Side-chain changes in a minibinder against a DUF427 protein

The target is a DUF427 domain-containing protein from Actinomycetes, with this sequence: MKATVDGHVLAEAPDEETIVIEGNVYFPPSAVKHGLLSESDTEYVCPWKGHSQYFDATISGKRVSDVAWSYPDLLADAIEIVGQDFSGYIAFSPRVDVGRG

Its site is built mostly from loops, which present the rings of Tyr44, Pro47 and Trp48 along with the acidic Glu22. A helix adds two more acids, Asp77 and Glu80, beside the hydrophobic Ile81.

The starting design is a 92-residue minibinder: SAVEARNRRARRLYKRVAKRFKAQFERKKRRLRGKRLSRALRRAIRRHQKAVNIMKEVIELGEGVSLRVSRKYLFALIQAFARFIQALIAEQ

Predicted structure:
């Protein structure tokens, strides 16, 4: 599984290390190029996953807003529903190409 | 049995989560009172209301619906809410 934008890889992991939730692929934190991401001040609280953290990307000196998000501190309900603790995993906006090898 | 206990706990969890989505949906709808709404937003509201109504029936039927089916409808509700939020953002 790979997430790319304009030929730049933002995340890469074996498919079995990712999880699909609501049609979004979530990558483990270790698989993400964190140097390309910076925290955004966008606020969103998901009713079942809890507080989110959004990220901007800087690609070739150009900033792309809110291209990714994570749930750094998942609500217990989300862990139980999914059957797995994916706190801190990173998902990407549809503007990012996910899955293309 | 342990399986039956886990299944009852899962049904209570699904009910609790569904109530949260319903409450947030109603709160956000109230903020739209008196405003002109695009066709897309009106459609998203109708689809989410339908998902709320279906999930309410699923919860009421309890063990009359399999846990797998109950989970499927919970995720349909979650997805409808995400689409409603996206339509709200696009409206602004």
């Amino acid at each position: 599984m790979k997430a790319t934008v304009d030929g730049h890889v933002l995340a890469e992991a074996p498919d079995e290390e990712t999880i699909v939730i609501e049609g979004n692929v979530y990558f483990p934190p270790s698989a993400v190029k964190h140097g390309l991401l910076s925290e955004s001040d966008t606020e969103y609280v998901c009713p079942w996953k809890g507080h989110s953290q959004y990220f901007d990307a800087t690609i070739s000196g150009k900033r792309v807003s809110d291209v990714a998000w994570s749930y750094p501190d998942l609500l217990a309900d989300a862990i139980e529903i999914v059957g797995q603790d994916f706190s801190g995993y990173i998902a990407f906006s549809p503007r990012v190409d996910v899955g293309r090898g | 049995s342990a399986v039956e206990a886990r299944n009852r706990r899962a049904r209570r969890l699904y009910k609790r989560v569904a109530k949260r989505f319903k409450a947030q949906f109603e709160r956000k709808k109230r903020r739209l009172r008196g405003k002109r709404l695009s066709r897309a937003l009106r459609r998203a509201i109708r689809r989410h209301q339908k998902a709320v109504n279906i999930m309410k029936e699923v919860i009421e039927l309890g063990e009359g619906v399999s846990l797998r089916v109950s989970r499927k409808y919970l995720f349909a509700l979650i997805q409808a809410f995400a689409r409603f939020i996206q339509a709200l953002i696009a409206e602004q």

On the binder's first helix, Arg9 forms a salt bridge with target Glu80, and Arg16 and Arg20 do so with Asp77. Binder Leu13 and Val17 rest against the target helix, while Phe21 and Gln24 meet the Pro47 loop. The binder's third helix contributes Arg71, Phe75, Ile78 and Phe81.

All structures and outcomes here are computed rather than measured, with each mutation's effect inferred from how a structure prediction model rates the interface. Every mutation is made in the best binder so far, called the template, and compared with it.

1. p.Arg71Leu, in the third helix, is predicted to bind more weakly than the starting design. The arginine lies against target Ile81 and hydrogen-bonds to its backbone. Leucine has no side-chain donor, and the variant cannot be placed with confidence, so the missing bond is a plausible cause.

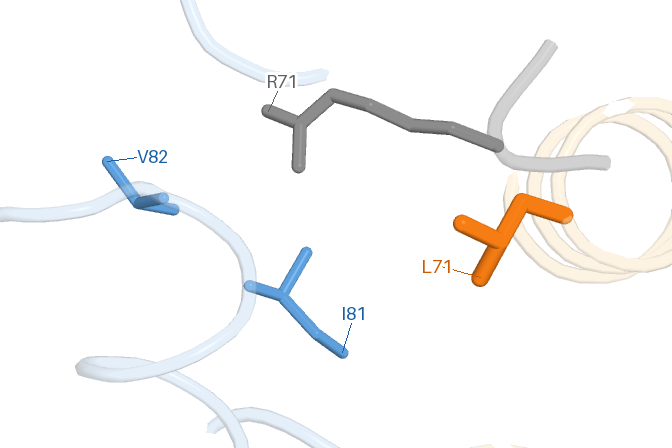
The p.Arg71Leu site, with the old side chain in gray, the new one in orange, and target Ile81 and Val82 in blue. These views use one predicted model apiece and draw its polar contacts as dashes; some don't hold up in repeat predictions, and the text doesn't count them.

2. p.Val17Arg, in the first helix, scores below the template. Valine sits against target Asp77 and Ile81, and with arginine there is no reliable pose. A positive charge near an aspartate may look attractive, but this spot probably suits a compact, nonpolar group, and binder Arg16 and Arg20 already pair with that acid.

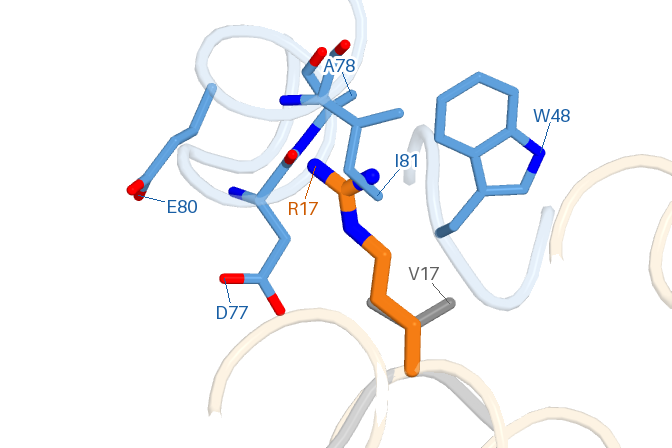
The p.Val17Arg variant laid onto the template's pose, with target Trp48, Asp77, Glu80 and Ile81.

3. With p.Arg71Met, predicted affinity is lower. Methionine is long and flexible enough to imitate the arginine's stem against target Ile81, yet the docking is uncertain. Since leucine also falls short, hydrophobic contact alone seems a poor substitute for the charged head and its backbone hydrogen bond.

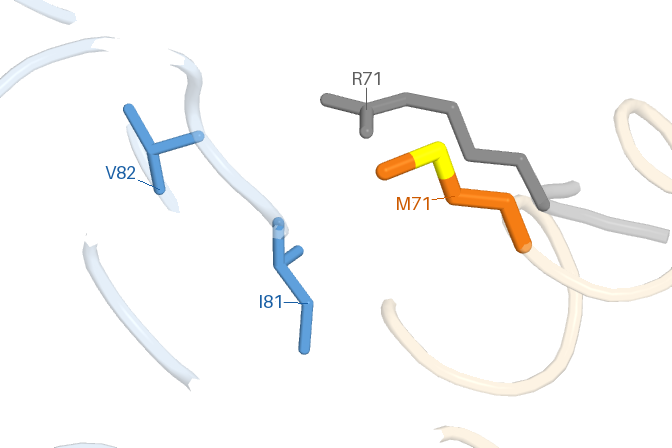
Mutation p.Arg71Met beside target Ile81 and Val82.

4. p.Leu13Lys is predicted to impair binding. This first-helix leucine lies across target Asp77, Glu80 and Ile81. Lysine could in principle pair with either acid, but no dependable complex emerges. Covering Ile81 with a nonpolar side chain may be worth more here than another charge.

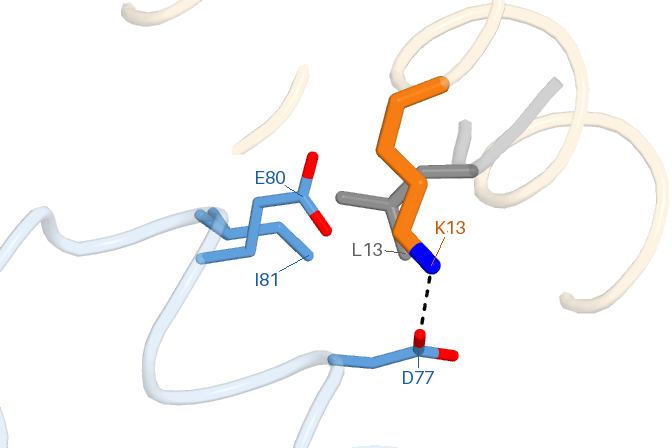
Mutation p.Leu13Lys with target Asp77, Glu80 and Ile81.

5. Predicted binding is weaker with p.Ile78Tyr. From the third helix, the isoleucine contacts target Glu22 and Trp48. Tyrosine brings a longer, rigid ring with a polar tip, which may not fit that space, although the modelled pose is too doubtful to establish a clash.

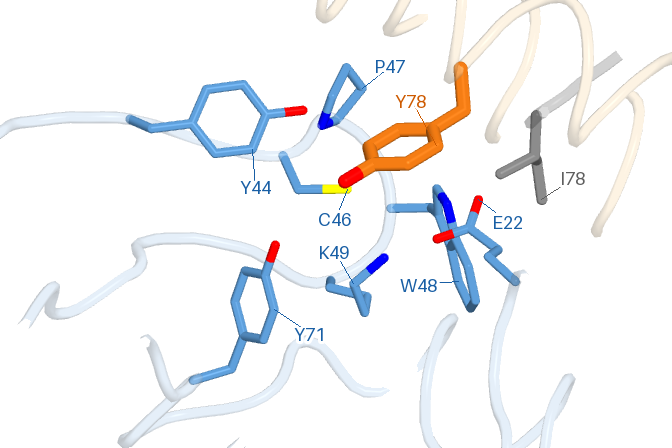
Mutation p.Ile78Tyr among target residues including Glu22, Tyr44, Pro47 and Trp48.

6. p.Tyr14Leu scores below the template, which is still the starting design. The tyrosine, in the first helix, only grazes target Ile81, yet replacing it leaves the binder without a trustworthy placement. The contacts do not explain this result.

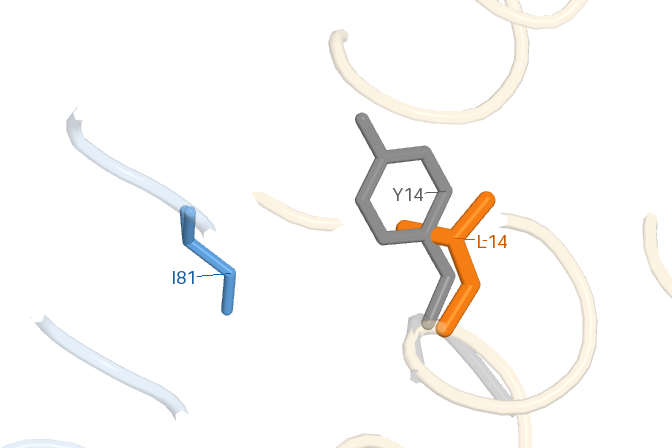
Mutation p.Tyr14Leu and target Ile81.

7. p.Ile78Leu is predicted to bind more tightly, and it becomes the template. Leucine meets the same target residues as isoleucine, Glu22 and Trp48. Elsewhere, binder Val17 now reaches target Trp48, Gln79 reaches Glu22 and Phe81 reaches Tyr44, while binder Arg71 gives up its packing against Ile81. Moving the branch one carbon away from the backbone may let the helices settle better onto the target loops.

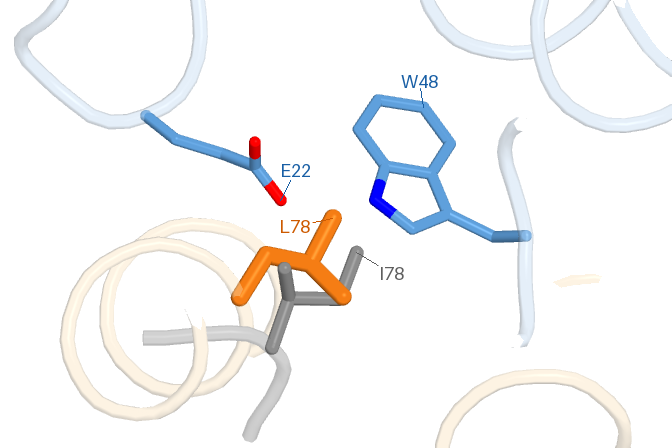
Mutation p.Ile78Leu with target Glu22 and Trp48.

8. p.Phe75Val scores far below the new template. The third-helix phenylalanine leans on target Ile81, whereas the valine variant has no convincing pose. Valine probably lacks the reach to make that contact, and its branching next to the backbone is also less comfortable in a helix.

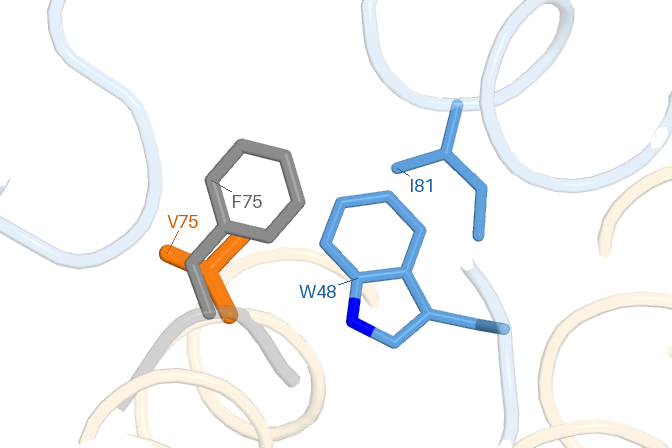
Mutation p.Phe75Val with target Trp48 and Ile81.

9. Predicted affinity is much lower with p.Ala82Leu. The alanine's methyl group, on the third helix, sits against target Glu22, and with leucine the model cannot settle the complex. Where so short a side chain makes contact, the chains are already close, so there is probably little room for added bulk.

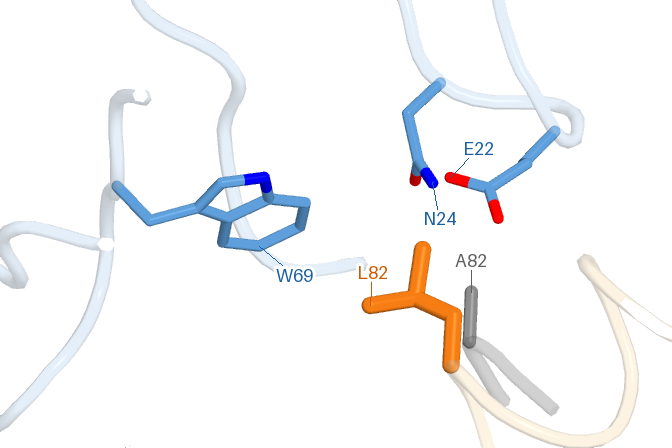
Mutation p.Ala82Leu with target Glu22, Asn24 and Trp69.

10. p.Leu78Val is predicted to bind far more weakly. Leucine's fit against target Glu22 and Trp48 gives way to an uncertain pose. With valine, isoleucine and tyrosine all inferior, the position appears to select for shape: valine may be too short, tyrosine too large, and isoleucine branched in a less suitable place.

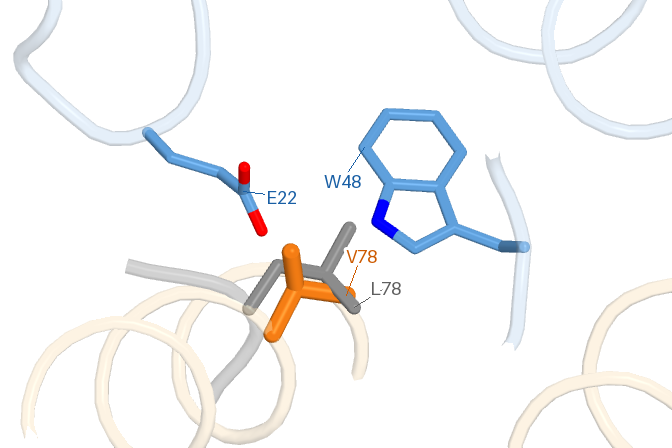
Mutation p.Leu78Val beside target Glu22 and Trp48.

11. p.Phe81His is predicted to improve binding greatly and is carried forward with Leu78. Phenylalanine lies against target Tyr44 and Pro47, while histidine hydrogen-bonds to Tyr44 instead. Binder Gln24 gains a hydrogen bond to the same tyrosine, and binder Arg71 again rests on target Ile81. The smaller, polar ring probably helps by satisfying a hydrogen-bonding group that phenylalanine can only cover.

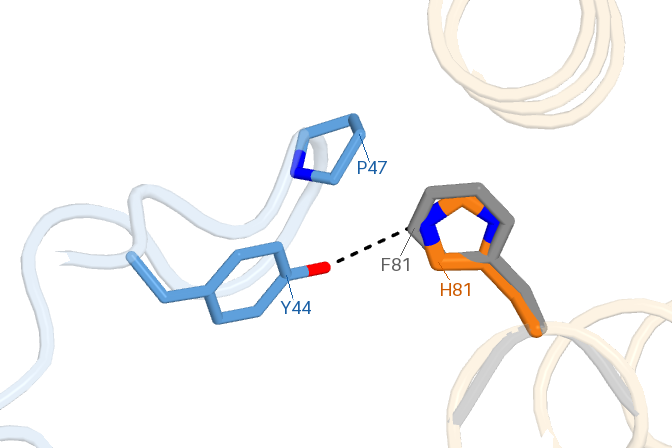
Mutation p.Phe81His with target Tyr44 and Pro47.

12. With p.Arg20Tyr, predicted binding is much weaker. The first-helix arginine forms a salt bridge with target Asp77, which a neutral tyrosine cannot reproduce. The variant's placement is unreliable, so the lost charge pair is a likely explanation, though the ring's bulk could also contribute.

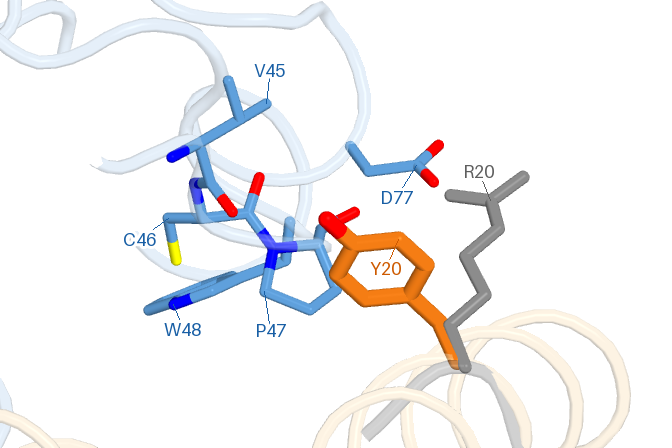
The p.Arg20Tyr variant laid onto the template's pose, with target Val45, Pro47, Trp48 and Asp77.

13. p.Phe75Ser scores below the template. Here the phenylalanine touches both target Trp48 and Ile81, and serine keeps no consistent contact, although binder Val17 picks up target Asp77 and Ile81. As with valine at position 75, a small side chain seems to leave hydrophobic surface uncovered. The penalty is milder this time, but the templates differ, so it does not rank serine above valine.

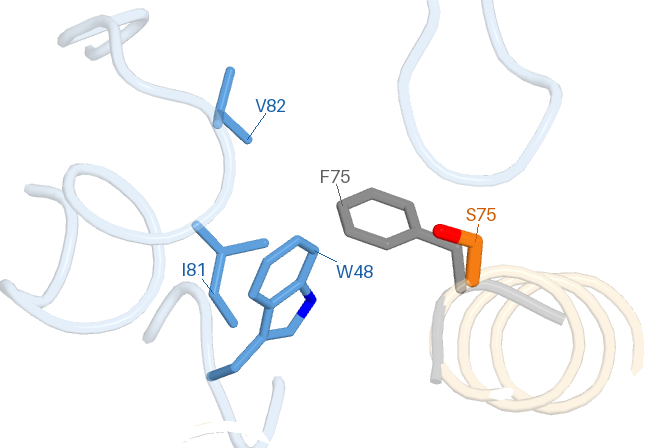
Mutation p.Phe75Ser with target Trp48, Ile81 and Val82.

14. p.Leu74Gln is predicted to impair binding severely. This third-helix leucine only brushes target Ile81, and glutamine finds no lasting partner on the target. Binder Arg71 loses its packing against target Ile81, as does Phe75 against Trp48. Direct contact hardly accounts for so large an effect; the leucine may instead support the binder's own helix packing.

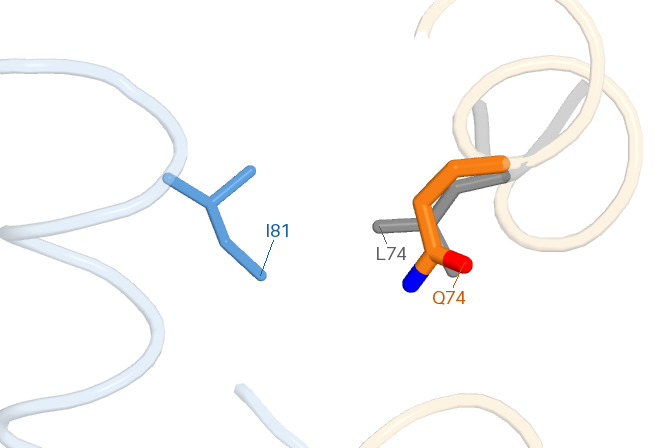
Mutation p.Leu74Gln and target Ile81.

15. p.Arg20His scores far below the template. Histidine is shorter than arginine and mostly uncharged at neutral pH, so it is unlikely to preserve the salt bridge to target Asp77, and no credible pose is found. Together with the tyrosine trial, this suggests a need for reach and positive charge.

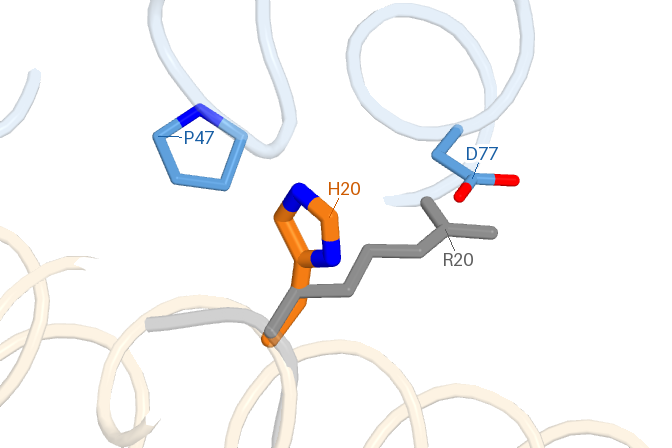
The p.Arg20His variant laid onto the template's pose, with target Pro47 and Asp77.

16. For p.His81Leu, predicted affinity is far lower. Leucine trades the hydrogen bond to target Tyr44 for nonpolar contact with Pro47. Binder Arg20 gains a bond to that proline's backbone, but binder Arg71, Phe75 and Gln86 lose their packing against target Ile81, Trp48 and Trp69, respectively. Both leucine and phenylalanine trail histidine by a wide margin, which points to the hydrogen bond as the useful feature.

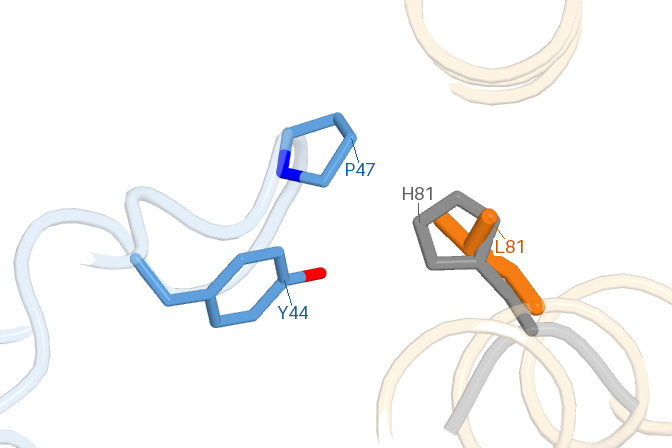
Mutation p.His81Leu beside target Tyr44 and Pro47.

17. Predicted binding is stronger with p.Phe21Ile, which joins the template. The first-helix phenylalanine touches target Cys46, Pro47 and Trp48, and isoleucine keeps only Pro47. Binder Val17 gains contact with target Ile81, while Arg71 loses its packing there and Phe75 loses target Trp48. A smaller side chain may seat more easily against the loop, but the contacts do not clearly explain the gain. The same losses occur in trials 14 and 16, so they are unlikely to explain those outcomes alone.

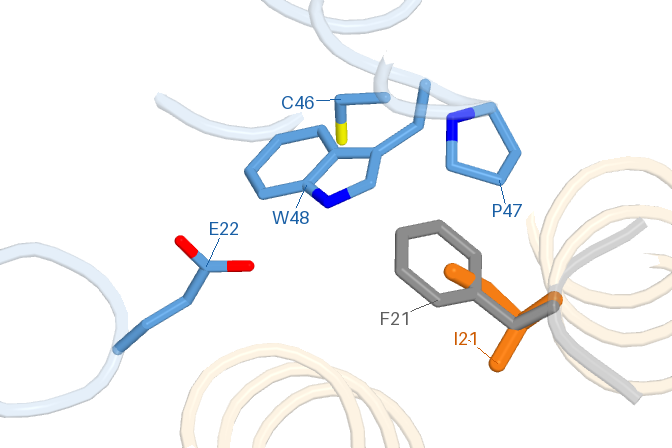
Mutation p.Phe21Ile with target Glu22, Cys46, Pro47 and Trp48.

18. p.Leu13Tyr is predicted to bind much more weakly. Leucine spans target Asp77, Glu80 and Ile81; with tyrosine the binder shifts, and the new ring merely skims target Val45. The aromatic group probably cannot be accommodated against the target helix. Taken with the lysine trial, this argues for a medium-sized aliphatic residue.

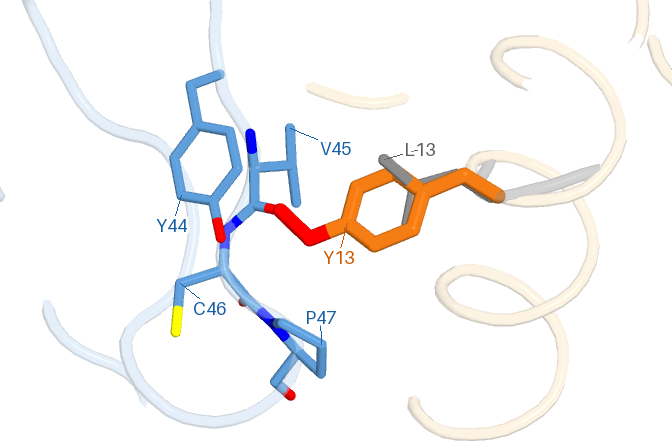
Mutation p.Leu13Tyr, with the old binder laid onto the new pose, beside target Tyr44, Val45, Cys46 and Pro47.

The best design overall is p.Phe21Ile/p.Ile78Leu/p.Phe81His, which scores far above the start and has a confidently predicted interface. Its sequence is: SAVEARNRRARRLYKRVAKRIKAQFERKKRRLRGKRLSRALRRAIRRHQKAVNIMKEVIELGEGVSLRVSRKYLFALLQAHARFIQALIAEQ

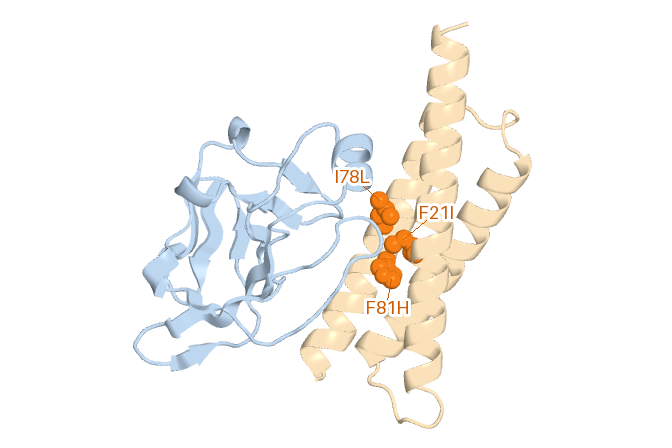
The whole final complex, with the target in pale blue, the binder in pale orange and the side chains of p.Phe21Ile/p.Ile78Leu/p.Phe81His as orange spheres.

Against the target helix, the predictions favor nonpolar packing flanked by arginines. Binder Leu13, Val17 and Phe75 cover target Ile81, with aliphatic side chains preferred at the first two and a large hydrophobic ring at the last. Binder Arg71 bonds to the Ile81 backbone, and Arg20 pairs with target Asp77. Binder Arg9 and Arg16 keep their salt bridges, though neither is tested.

Against the loops, the predictions favor close fit and a polar partner for target Tyr44. That means binder Leu78 on target Glu22 and Trp48, a small Ala82 beside Glu22, Ile21 on Pro47, and His81 hydrogen-bonded to Tyr44. Untested binder residues extend this surface: Gln24 bonds to target Tyr44 and the Val45 backbone, Lys28 and Ile85 lie against Tyr44, Gln79 touches Glu22, Gln86 bonds to Asn24, and Ile89 meets Thr42, Tyr54 and Asp66.

The binder changes that the predictions disfavor are added positive charge at 13 or 17, extra bulk at 13, 78 or 82, small side chains at 75 or 78, a nonpolar residue at 81, and replacement of Arg20 or Arg71. They also favor keeping binder Tyr14 and Leu74, even though both hardly reach the target.